# Shaping a nanobody against an MpsC domain protein

How can a binder cover an oily patch that is bordered by charge? This site, on the Na+-translocating membrane potential-generating system MpsC domain-containing protein from Pleurocapsales, sets helical leucines, isoleucines and alanines beside several acidic side chains. Nonpolar groups benefit from burial, while carboxylates need water or a polar partner.

Target: MAQNLPTSGQLERNLSQSIQKLYRQELEHSPSKVTCQLFGNQLAIVIEDALTAVEKTLANTEEDSKTVKQLNGAINEAIESKLKTLIEEILAVDVHDILFDSTLKTNRTGAIVTLAQPPQVRNPESIPKNKNGKSNK

Starting nanobody: EVQLVESGGGLVQAGGSLRLSCAASGSISRIKDVGWYRQAPGKQRVVVASILGGGFIFYSNSVKGRFTISRDNAKNTVYLQMNSLKPEDTAVYYCWLIEAGGTPYWGQGTQVTVSS

Backbone model:
């Protein structure tokens, strides 16, 4: 009997919904869209309208962006810590590295996540390959 | 019709303490985000501390460990306890808050002067 392995699309949707929930719980903020894409042993995340009302309000007053960048950095650091755990739980693989940053002017946060291995899915051919990867047949 | 009134500023010797208060009056729904910023003469505004919805707390590097932000939701009041004050902390301190609907409000400011 085939087991209850998810599809890659189910993992990506679960990640997107769970990241939305993380922002709501930690910051009482709802990004407008979270897109997650697996490729090889990597995960790309794009978070639209990720800036909190505080960050947007302060950025709009044209004050010195150094302090707004400090605030954004502190928020991202706190989110990244919980994001690592969330990804490991959902994908059932260890996270090796997260590159995580925001563009304040365009209100977008992005991440590139390196995984210890591709997640186990019932449709492995649907995950775009890197040059060294082969699908399990 | 929502007004923010800061109080607790004044003149203090270096190493001393002050506690700022900011009370919101008028018809305000649930307060989501609160904070303080300050502006010294001839300088740009800087964020000092904030509490966001969800409970996340931020302090700028220049005040971390010396200042404590807190809030009393029953009184619609936000506080800034300022310890180990330095002359560099001299500024007008402004509170701000954002209600759950997203509307921001700004205070009129209170002067803090730290003498050496």
């Amino acid at each position: 009997m085939a087991q209850n392995l998810p599809t890659s699309g189910q993992l990506e949707r679960n990640l997107s919904q769970s990241i939305q929930k993380l922002y709501r719980q930690e910051l009482e903020h709802s990004p407008s869209k979270v897109t997650c894409q697996l490729f090889g042993n990597q995960l790309a995340i794009v978070i639209e309208d990720a800036l909190t009302a505080v960050e947007k309000t302060l950025a709009n007053t044209e004050e010195d962006s150094k302090t707004v960048k400090q605030l954004n950095g502190a928020i991202n650091e706190a989110i990244e810590s919980k994001l690592k755990t969330l990804i490991e739980e959902i994908l059932a693989v260890d996270v090796h590295d997260i590159l995580f940053d925001s563009t304040l002017k365009t209100n977008r946060t992005g991440a590139i996540v390196t995984l210890a291995q591709p997640p186990q899915v019932r449709n492995p051919e649907s995950i775009p390959k890197n040059k060294n990867g082969k699908s399990n047949k | 019709e929502v007004q923010l009134v800061e109080s607790g500023g004044g003149l203090v010797q270096a190493g001393g303490s002050l506690r700022l208060s900011c009370a919101a009056s008028g018809s305000i729904s649930r307060i989501k985000d609160v904070g303080w910023y300050r502006q010294a003469p001839g300088k740009q505004r800087v964020v000092v501390a904030s509490i966001l919805g969800g409970g996340f707390i931020f302090y700028s590097n220049s005040v971390k460990g010396r200042f404590t932000i807190s809030r009393d939701n029953a009184k619609n009041t936000v506080y800034l306890q300022m310890n180990s004050l330095k002359p560099e902390d001299t500024a007008v301190y402004y509170c701000w808050l954002i209600e759950a609907g997203g509307t921001p409000y700004w205070g009129q400011g209170t002067q803090v002067t730290v003498s050496s």

Every structure and outcome here comes from computing and comparing predicted interfaces, and none is measured. Residues are numbered sequentially along each chain, not by an antibody scheme. All mutations are in the binder, and each mutant is compared with the working design, the best so far.

## Lys32 to Ile, Ser50 to Thr, Gly55 to Tyr

What happens with a nonpolar residue in CDR1 and more bulk in CDR2?

Result: Predicted affinity falls sharply. Ile32 meets target Glu28 as lysine did, and Thr50 and Tyr55 only graze the surface, like their predecessors. Neighboring binder residues lose contacts with target Leu27, Thr52 and Val54, suggesting disturbed packing.

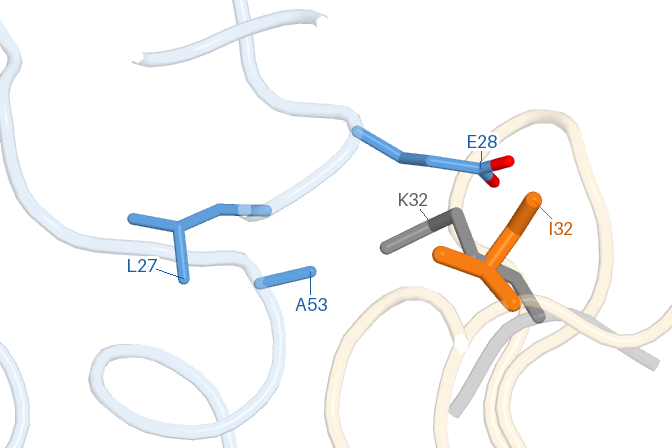
Lys32 to Ile near target Leu27, Glu28 and Ala53, with the old side chain gray, the new one orange and the target blue. Throughout, dashed lines are the polar contacts of just the one model drawn; the description keeps to bonds found in a majority of the models.

## Phe56 to Gln, Phe58 to Arg, Pro104 to Met

Can polar residues replace both CDR2 rings, alongside a methionine in CDR3?

Result: The calculation strongly disfavors this mutant and cannot place it reliably. The rings covered target Leu27, Gln70, Leu71, Ala74, Ile75 and Ala78, a mostly nonpolar surface that probably offers glutamine and arginine little in exchange for water.

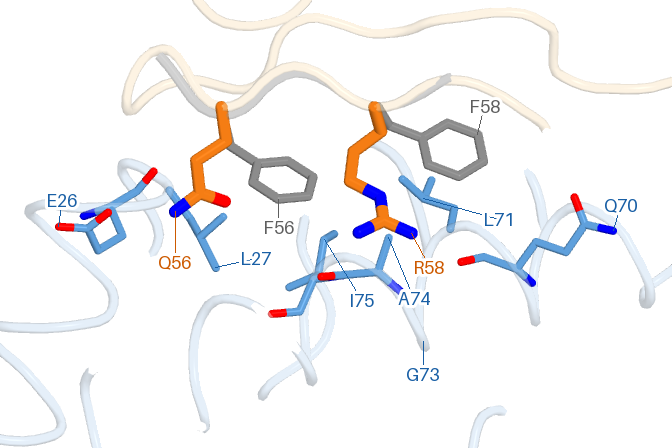
Phe56 to Gln and Phe58 to Arg, overlaid on the earlier pose near target Leu27, Leu71 and Ile75.

## Gly53 to Ala, Gly54 to Arg, Phe58 to Leu

What if CDR2 gains two side chains and gives up a ring?

Result: This is a much poorer predicted binder. Ala53 and Arg54 reach target Glu28, which the glycines only brushed, and the arginine forms a salt bridge. However, binder Leu58 keeps only target Ala74 of the ring's partners, and the lost packing may outweigh the new charge pair.

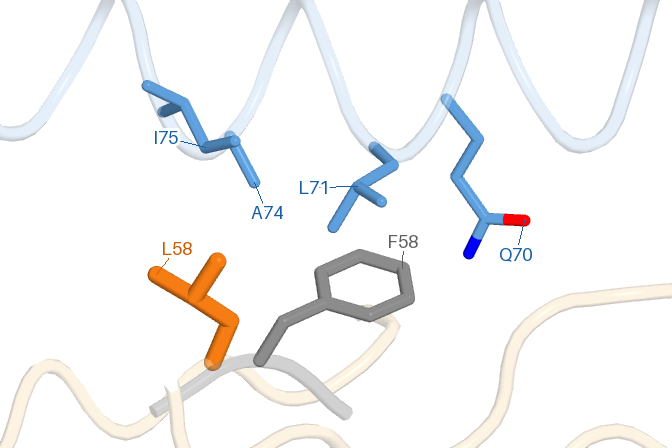
Phe58 to Leu beside target Gln70, Leu71, Ala74 and Ile75.

## Lys32 to Ser, Gly53 to Ala, Pro104 to Gly

How does a small residue in each CDR fare?

Result: The mutant is expected to be a far weaker binder. Ala53 settles against target Glu28 as position 32 largely withdraws from it, and Gly104 loses proline's faint contact with target Thr57. These modest changes do not explain so large a drop.

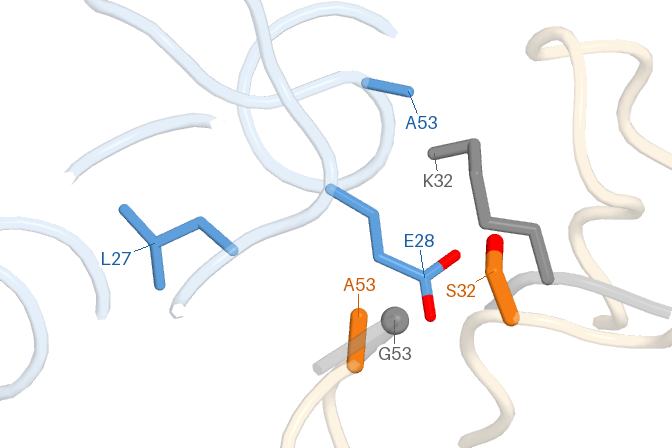
Gly53 to Ala and Lys32 to Ser near target Leu27, Glu28 and Ala53.

## Arg30 to Glu, Lys32 to Leu, Phe58 to Ile

What follows when CDR1 turns acidic and CDR2 takes a branched side chain?

Result: Predicted affinity drops steeply. Both CDR1 positions leave target Glu28, ending the Arg30 salt bridge, and the new glutamate may be repelled. Ile58 touches target Ala74 and Ile75 but misses Gln70 and Leu71, which the ring reached.

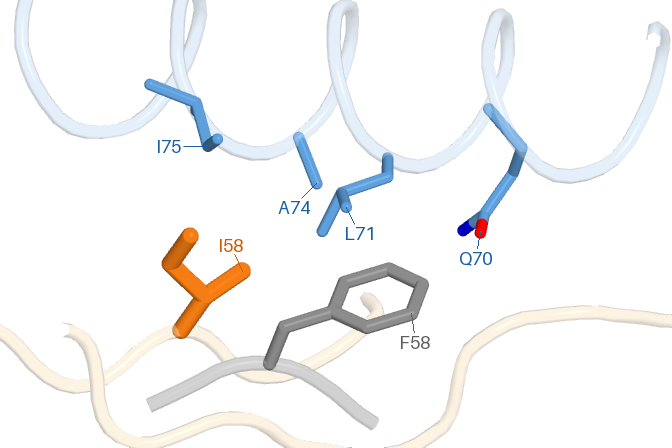
Phe58 to Ile beside target Gln70, Leu71, Ala74 and Ile75.

## Leu52 to Asp, Gly53 to Thr, Phe58 to Tyr

Does a more polar CDR2 suit the site?

Result: It is heavily disfavored by the calculation, with no dependable binding orientation. Leu52 lay against target Thr52 and Val54, where burying an aspartate would plausibly be costly, though the other mutations may contribute.

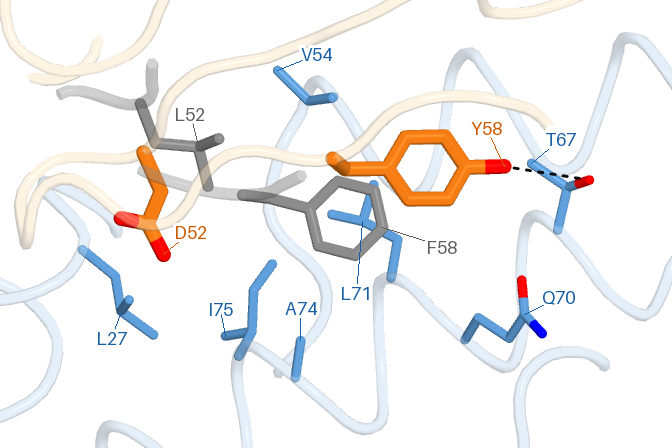
Phe58 to Tyr and Leu52 to Asp near target Leu27, Val54, Leu71 and Ile75.

## Ser50 to Gly, Leu52 to Phe, Gly53 to Ser

What if CDR2 gains a ring, losing one hydroxyl and adding another?

Result: Predicted affinity rises, and this becomes the working design. Phe52 keeps leucine's contacts with target Thr52 and Val54 and adds Leu27 and Ile75, apparently filling the space between helices. Ser53 hydrogen-bonds to target Glu28, while Gly50 gives up only a glancing contact.

The nanobody also shifts, gaining backbone hydrogen bonds from its framework to target Thr67 and Gln70 but losing the Arg30 salt bridge in this model. No single mutation can be credited.

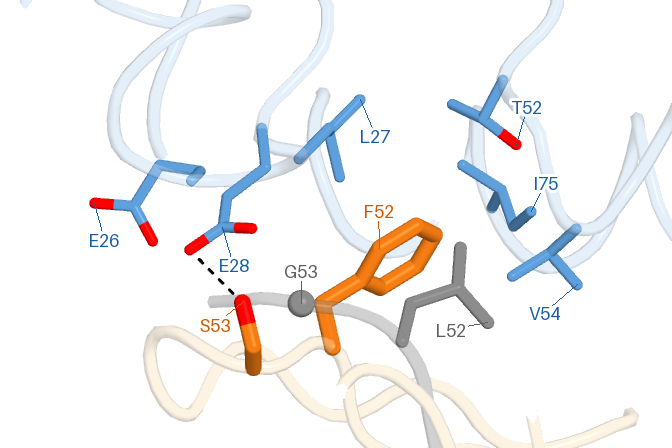
Leu52 to Phe and Gly53 to Ser among target Leu27, Glu28, Thr52, Val54 and Ile75.

## Lys32 to Gln, Phe52 to Leu, Pro104 to Gly

How does restoring Leu52 work alongside mutations in CDR1 and CDR3?

Result: The mutant is a poorer predicted binder. Leu52 retains only target Val54. Gln32 lacks the salt bridge that lysine now makes with target Glu28, and Gly104 loosens the contact with target Thr57. Each loss could matter.

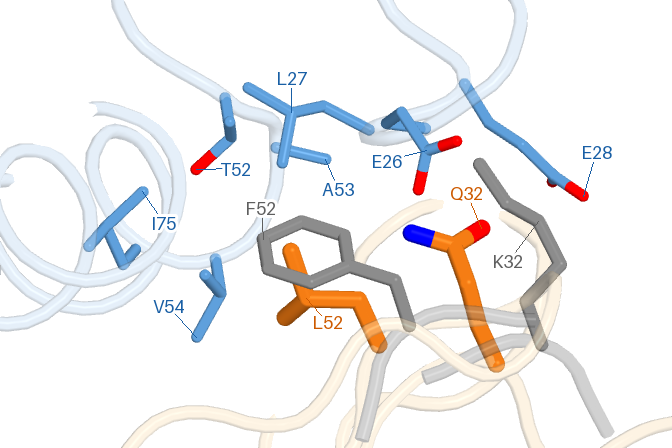
Phe52 to Leu and Lys32 to Gln near target Leu27, Glu28, Val54 and Ile75.

## Phe56 to Leu, Trp96 to Leu, Pro104 to Ala

What do smaller nonpolar residues do in CDR2 and CDR3?

Result: The mutant is expected to be a stronger binder, and all three mutations are carried forward. Leu56 gives up target Leu27 but keeps Glu26, Ala78, Ile79 and Lys82. Position 96 switches from target Val54 to Leu58, which framework Tyr37 now meets too, and Ala104 eases off target Thr57. Less bulk may let neighboring groups fit more closely.

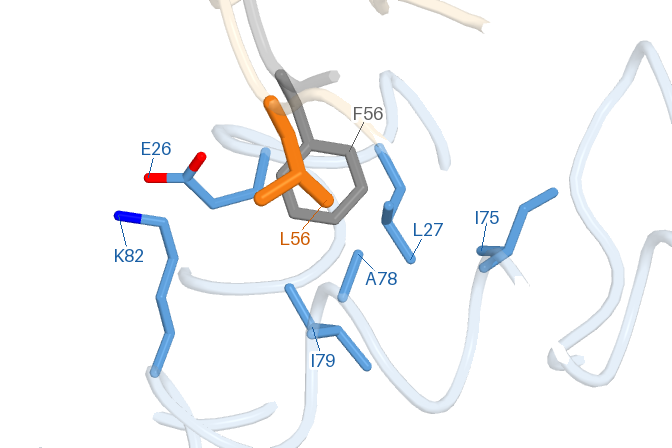
Phe56 to Leu beside target Glu26, Ala78, Ile79 and Lys82.

## Lys32 to Tyr, Phe58 to Tyr, Leu96 to Met

How are two tyrosines and a flexible CDR3 methionine received?

Result: Predicted affinity falls a long way. Tyr32 scarcely reaches lysine's partner, target Glu28, and Met96 leaves target Leu58. Tyr58 preserves the ring's contacts, so any cost of its hydroxyl is not evident from them.

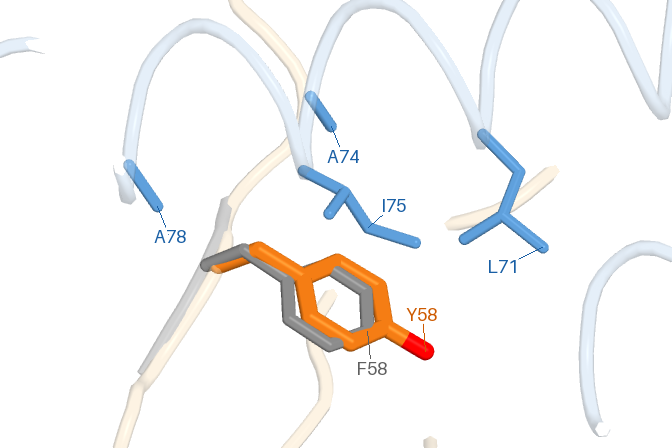
Phe58 to Tyr against target Leu71, Ala74 and Ile75.

## Phe58 to Lys, Leu96 to Tyr, Gly102 to Ile

What about a positive charge in CDR2 with a bulkier CDR3?

Result: This is a far poorer predicted binder, and its placement is uncertain. Lysine replaces a ring that covered nonpolar target Leu71, Ala74 and Ile75. The larger CDR3 residues might also upset the packing on target Leu58 and the backbone hydrogen bond Gly102 made to target Thr57.

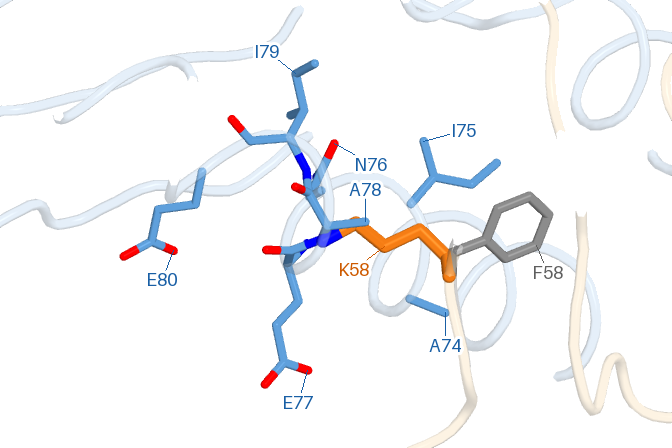
Phe58 to Lys, overlaid on the earlier pose near target Ala74, Ile75 and Glu77.

## Gly50 to Ser, Phe52 to Leu, Ile98 to Gly

What if two CDR2 positions revert and CDR3 sheds a side chain?

Result: The calculation strongly disfavors the combination. Leu52 holds only target Ile75, Gly98 cannot match isoleucine's packing against target Val54 and Thr57, and Ser50 merely skims target Leu71. The binder shifts, probably for lack of nonpolar support around target Val54.

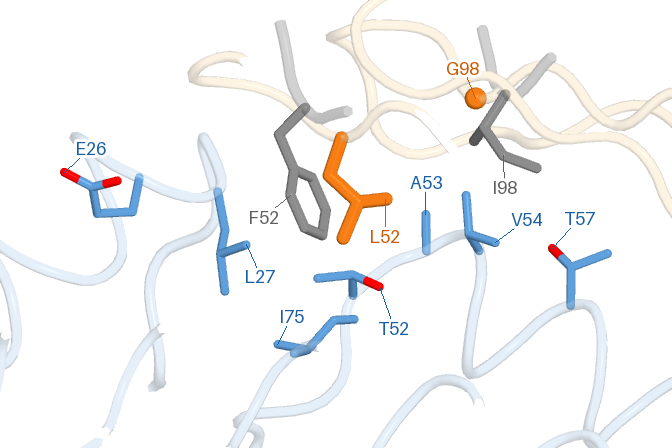
Phe52 to Leu and Ile98 to Gly near target Val54, Thr57 and Ile75.

## Arg30 to Leu, Phe52 to Tyr, Ile98 to Arg

What comes of moving a charge from CDR1 to CDR3 and adding a CDR2 hydroxyl?

Result: A much weaker binder is expected. Tyr52 keeps the ring's contacts and adds a hydrogen bond to target Thr52. But Leu30 forfeits the working design's salt bridge to target Glu28, and Arg98 trades target Val54 and Thr57 for Ala53. Those losses plausibly dominate.

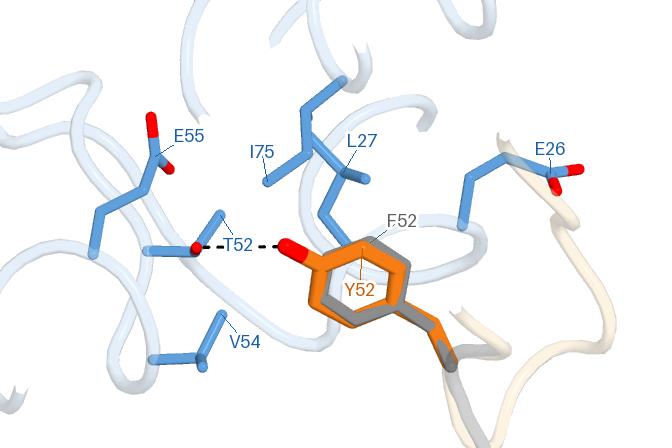
Phe52 to Tyr among target Leu27, Thr52, Val54 and Ile75.

## Phe52 to Leu, Leu56 to Phe, Leu96 to Trp

How do these three starting residues perform with Gly50 and Ser53 in place?

Result: Predicted affinity falls. Phe56 adds target Leu27 and Trp96 adds target Val54, but Leu52 misses target Thr52 and Ile75, and binder Tyr37 leaves target Leu58. Where a ring sits seems to matter more than total aromatic bulk.

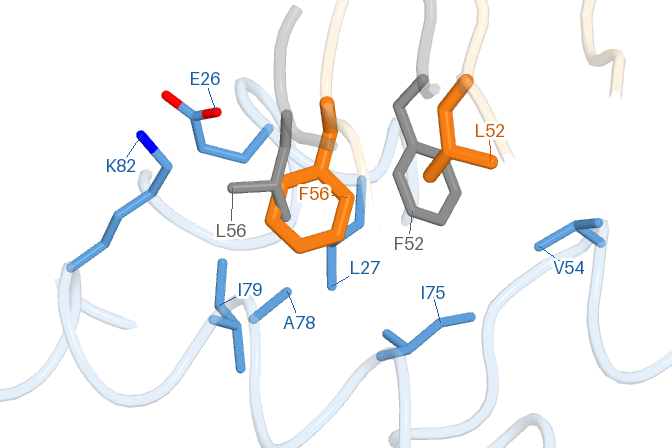
Leu56 to Phe and Phe52 to Leu near target Leu27, Val54, Ile75 and Ile79.

## Phe52 to Leu, Ser53 to Val, Leu56 to Tyr

Can the CDR2 ring and hydroxyl both move to position 56?

Result: The mutant is a much poorer predicted binder, and it sits differently. Tyr56 hydrogen-bonds to target Glu26 but loses Ile79. Val53 cannot reproduce serine's hydrogen bond to target Glu28, and Leu52 keeps only target Ile75. The new bond apparently does not compensate.

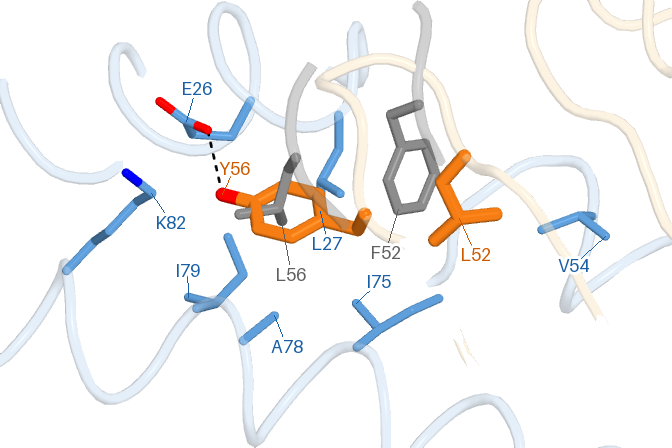
Leu56 to Tyr and Phe52 to Leu near target Glu26, Ile75, Ile79 and Lys82.

## The final design and what this target wants

The best design combines Ser50 to Gly, Leu52 to Phe, Gly53 to Ser, Phe56 to Leu, Trp96 to Leu and Pro104 to Ala. It is a far better predicted binder than the start, with a confidently modelled interface.

Final nanobody: EVQLVESGGGLVQAGGSLRLSCAASGSISRIKDVGWYRQAPGKQRVVVAGIFSGGLIFYSNSVKGRFTISRDNAKNTVYLQMNSLKPEDTAVYYCLLIEAGGTAYWGQGTQVTVSS

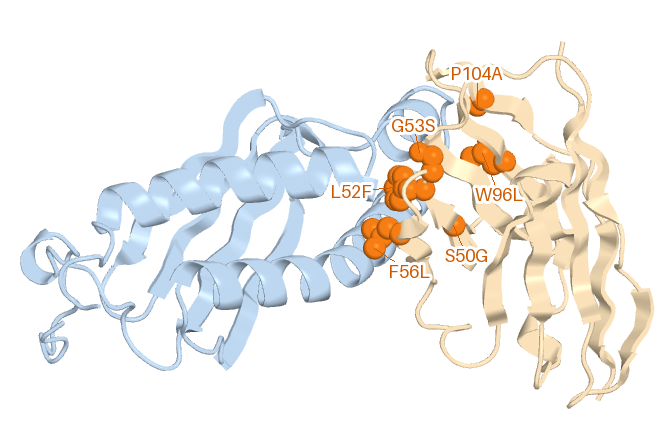
The final complex, with the target pale blue, the binder pale orange and the mutated side chains as orange spheres.

The predictions favor a nonpolar core, although mutations always come in groups, so individual roles are inferred. In CDR2, Phe52 spans target Leu27, Val54 and Ile75, Phe58 covers target Leu71, Ala74 and Ile75, and leucine suffices at 56. In CDR3, aliphatic Leu96 and Ile98 cover target Leu58 and Val54.

At the rim, the predictions favor polar partners for target Glu28: basic Arg30 and Lys32, and a small hydrogen-bond donor at 53. They disfavor combinations that remove those partners, shrink Phe52, Phe58 or Ile98, or put charge at those three positions, even when a new polar bond appears nearby.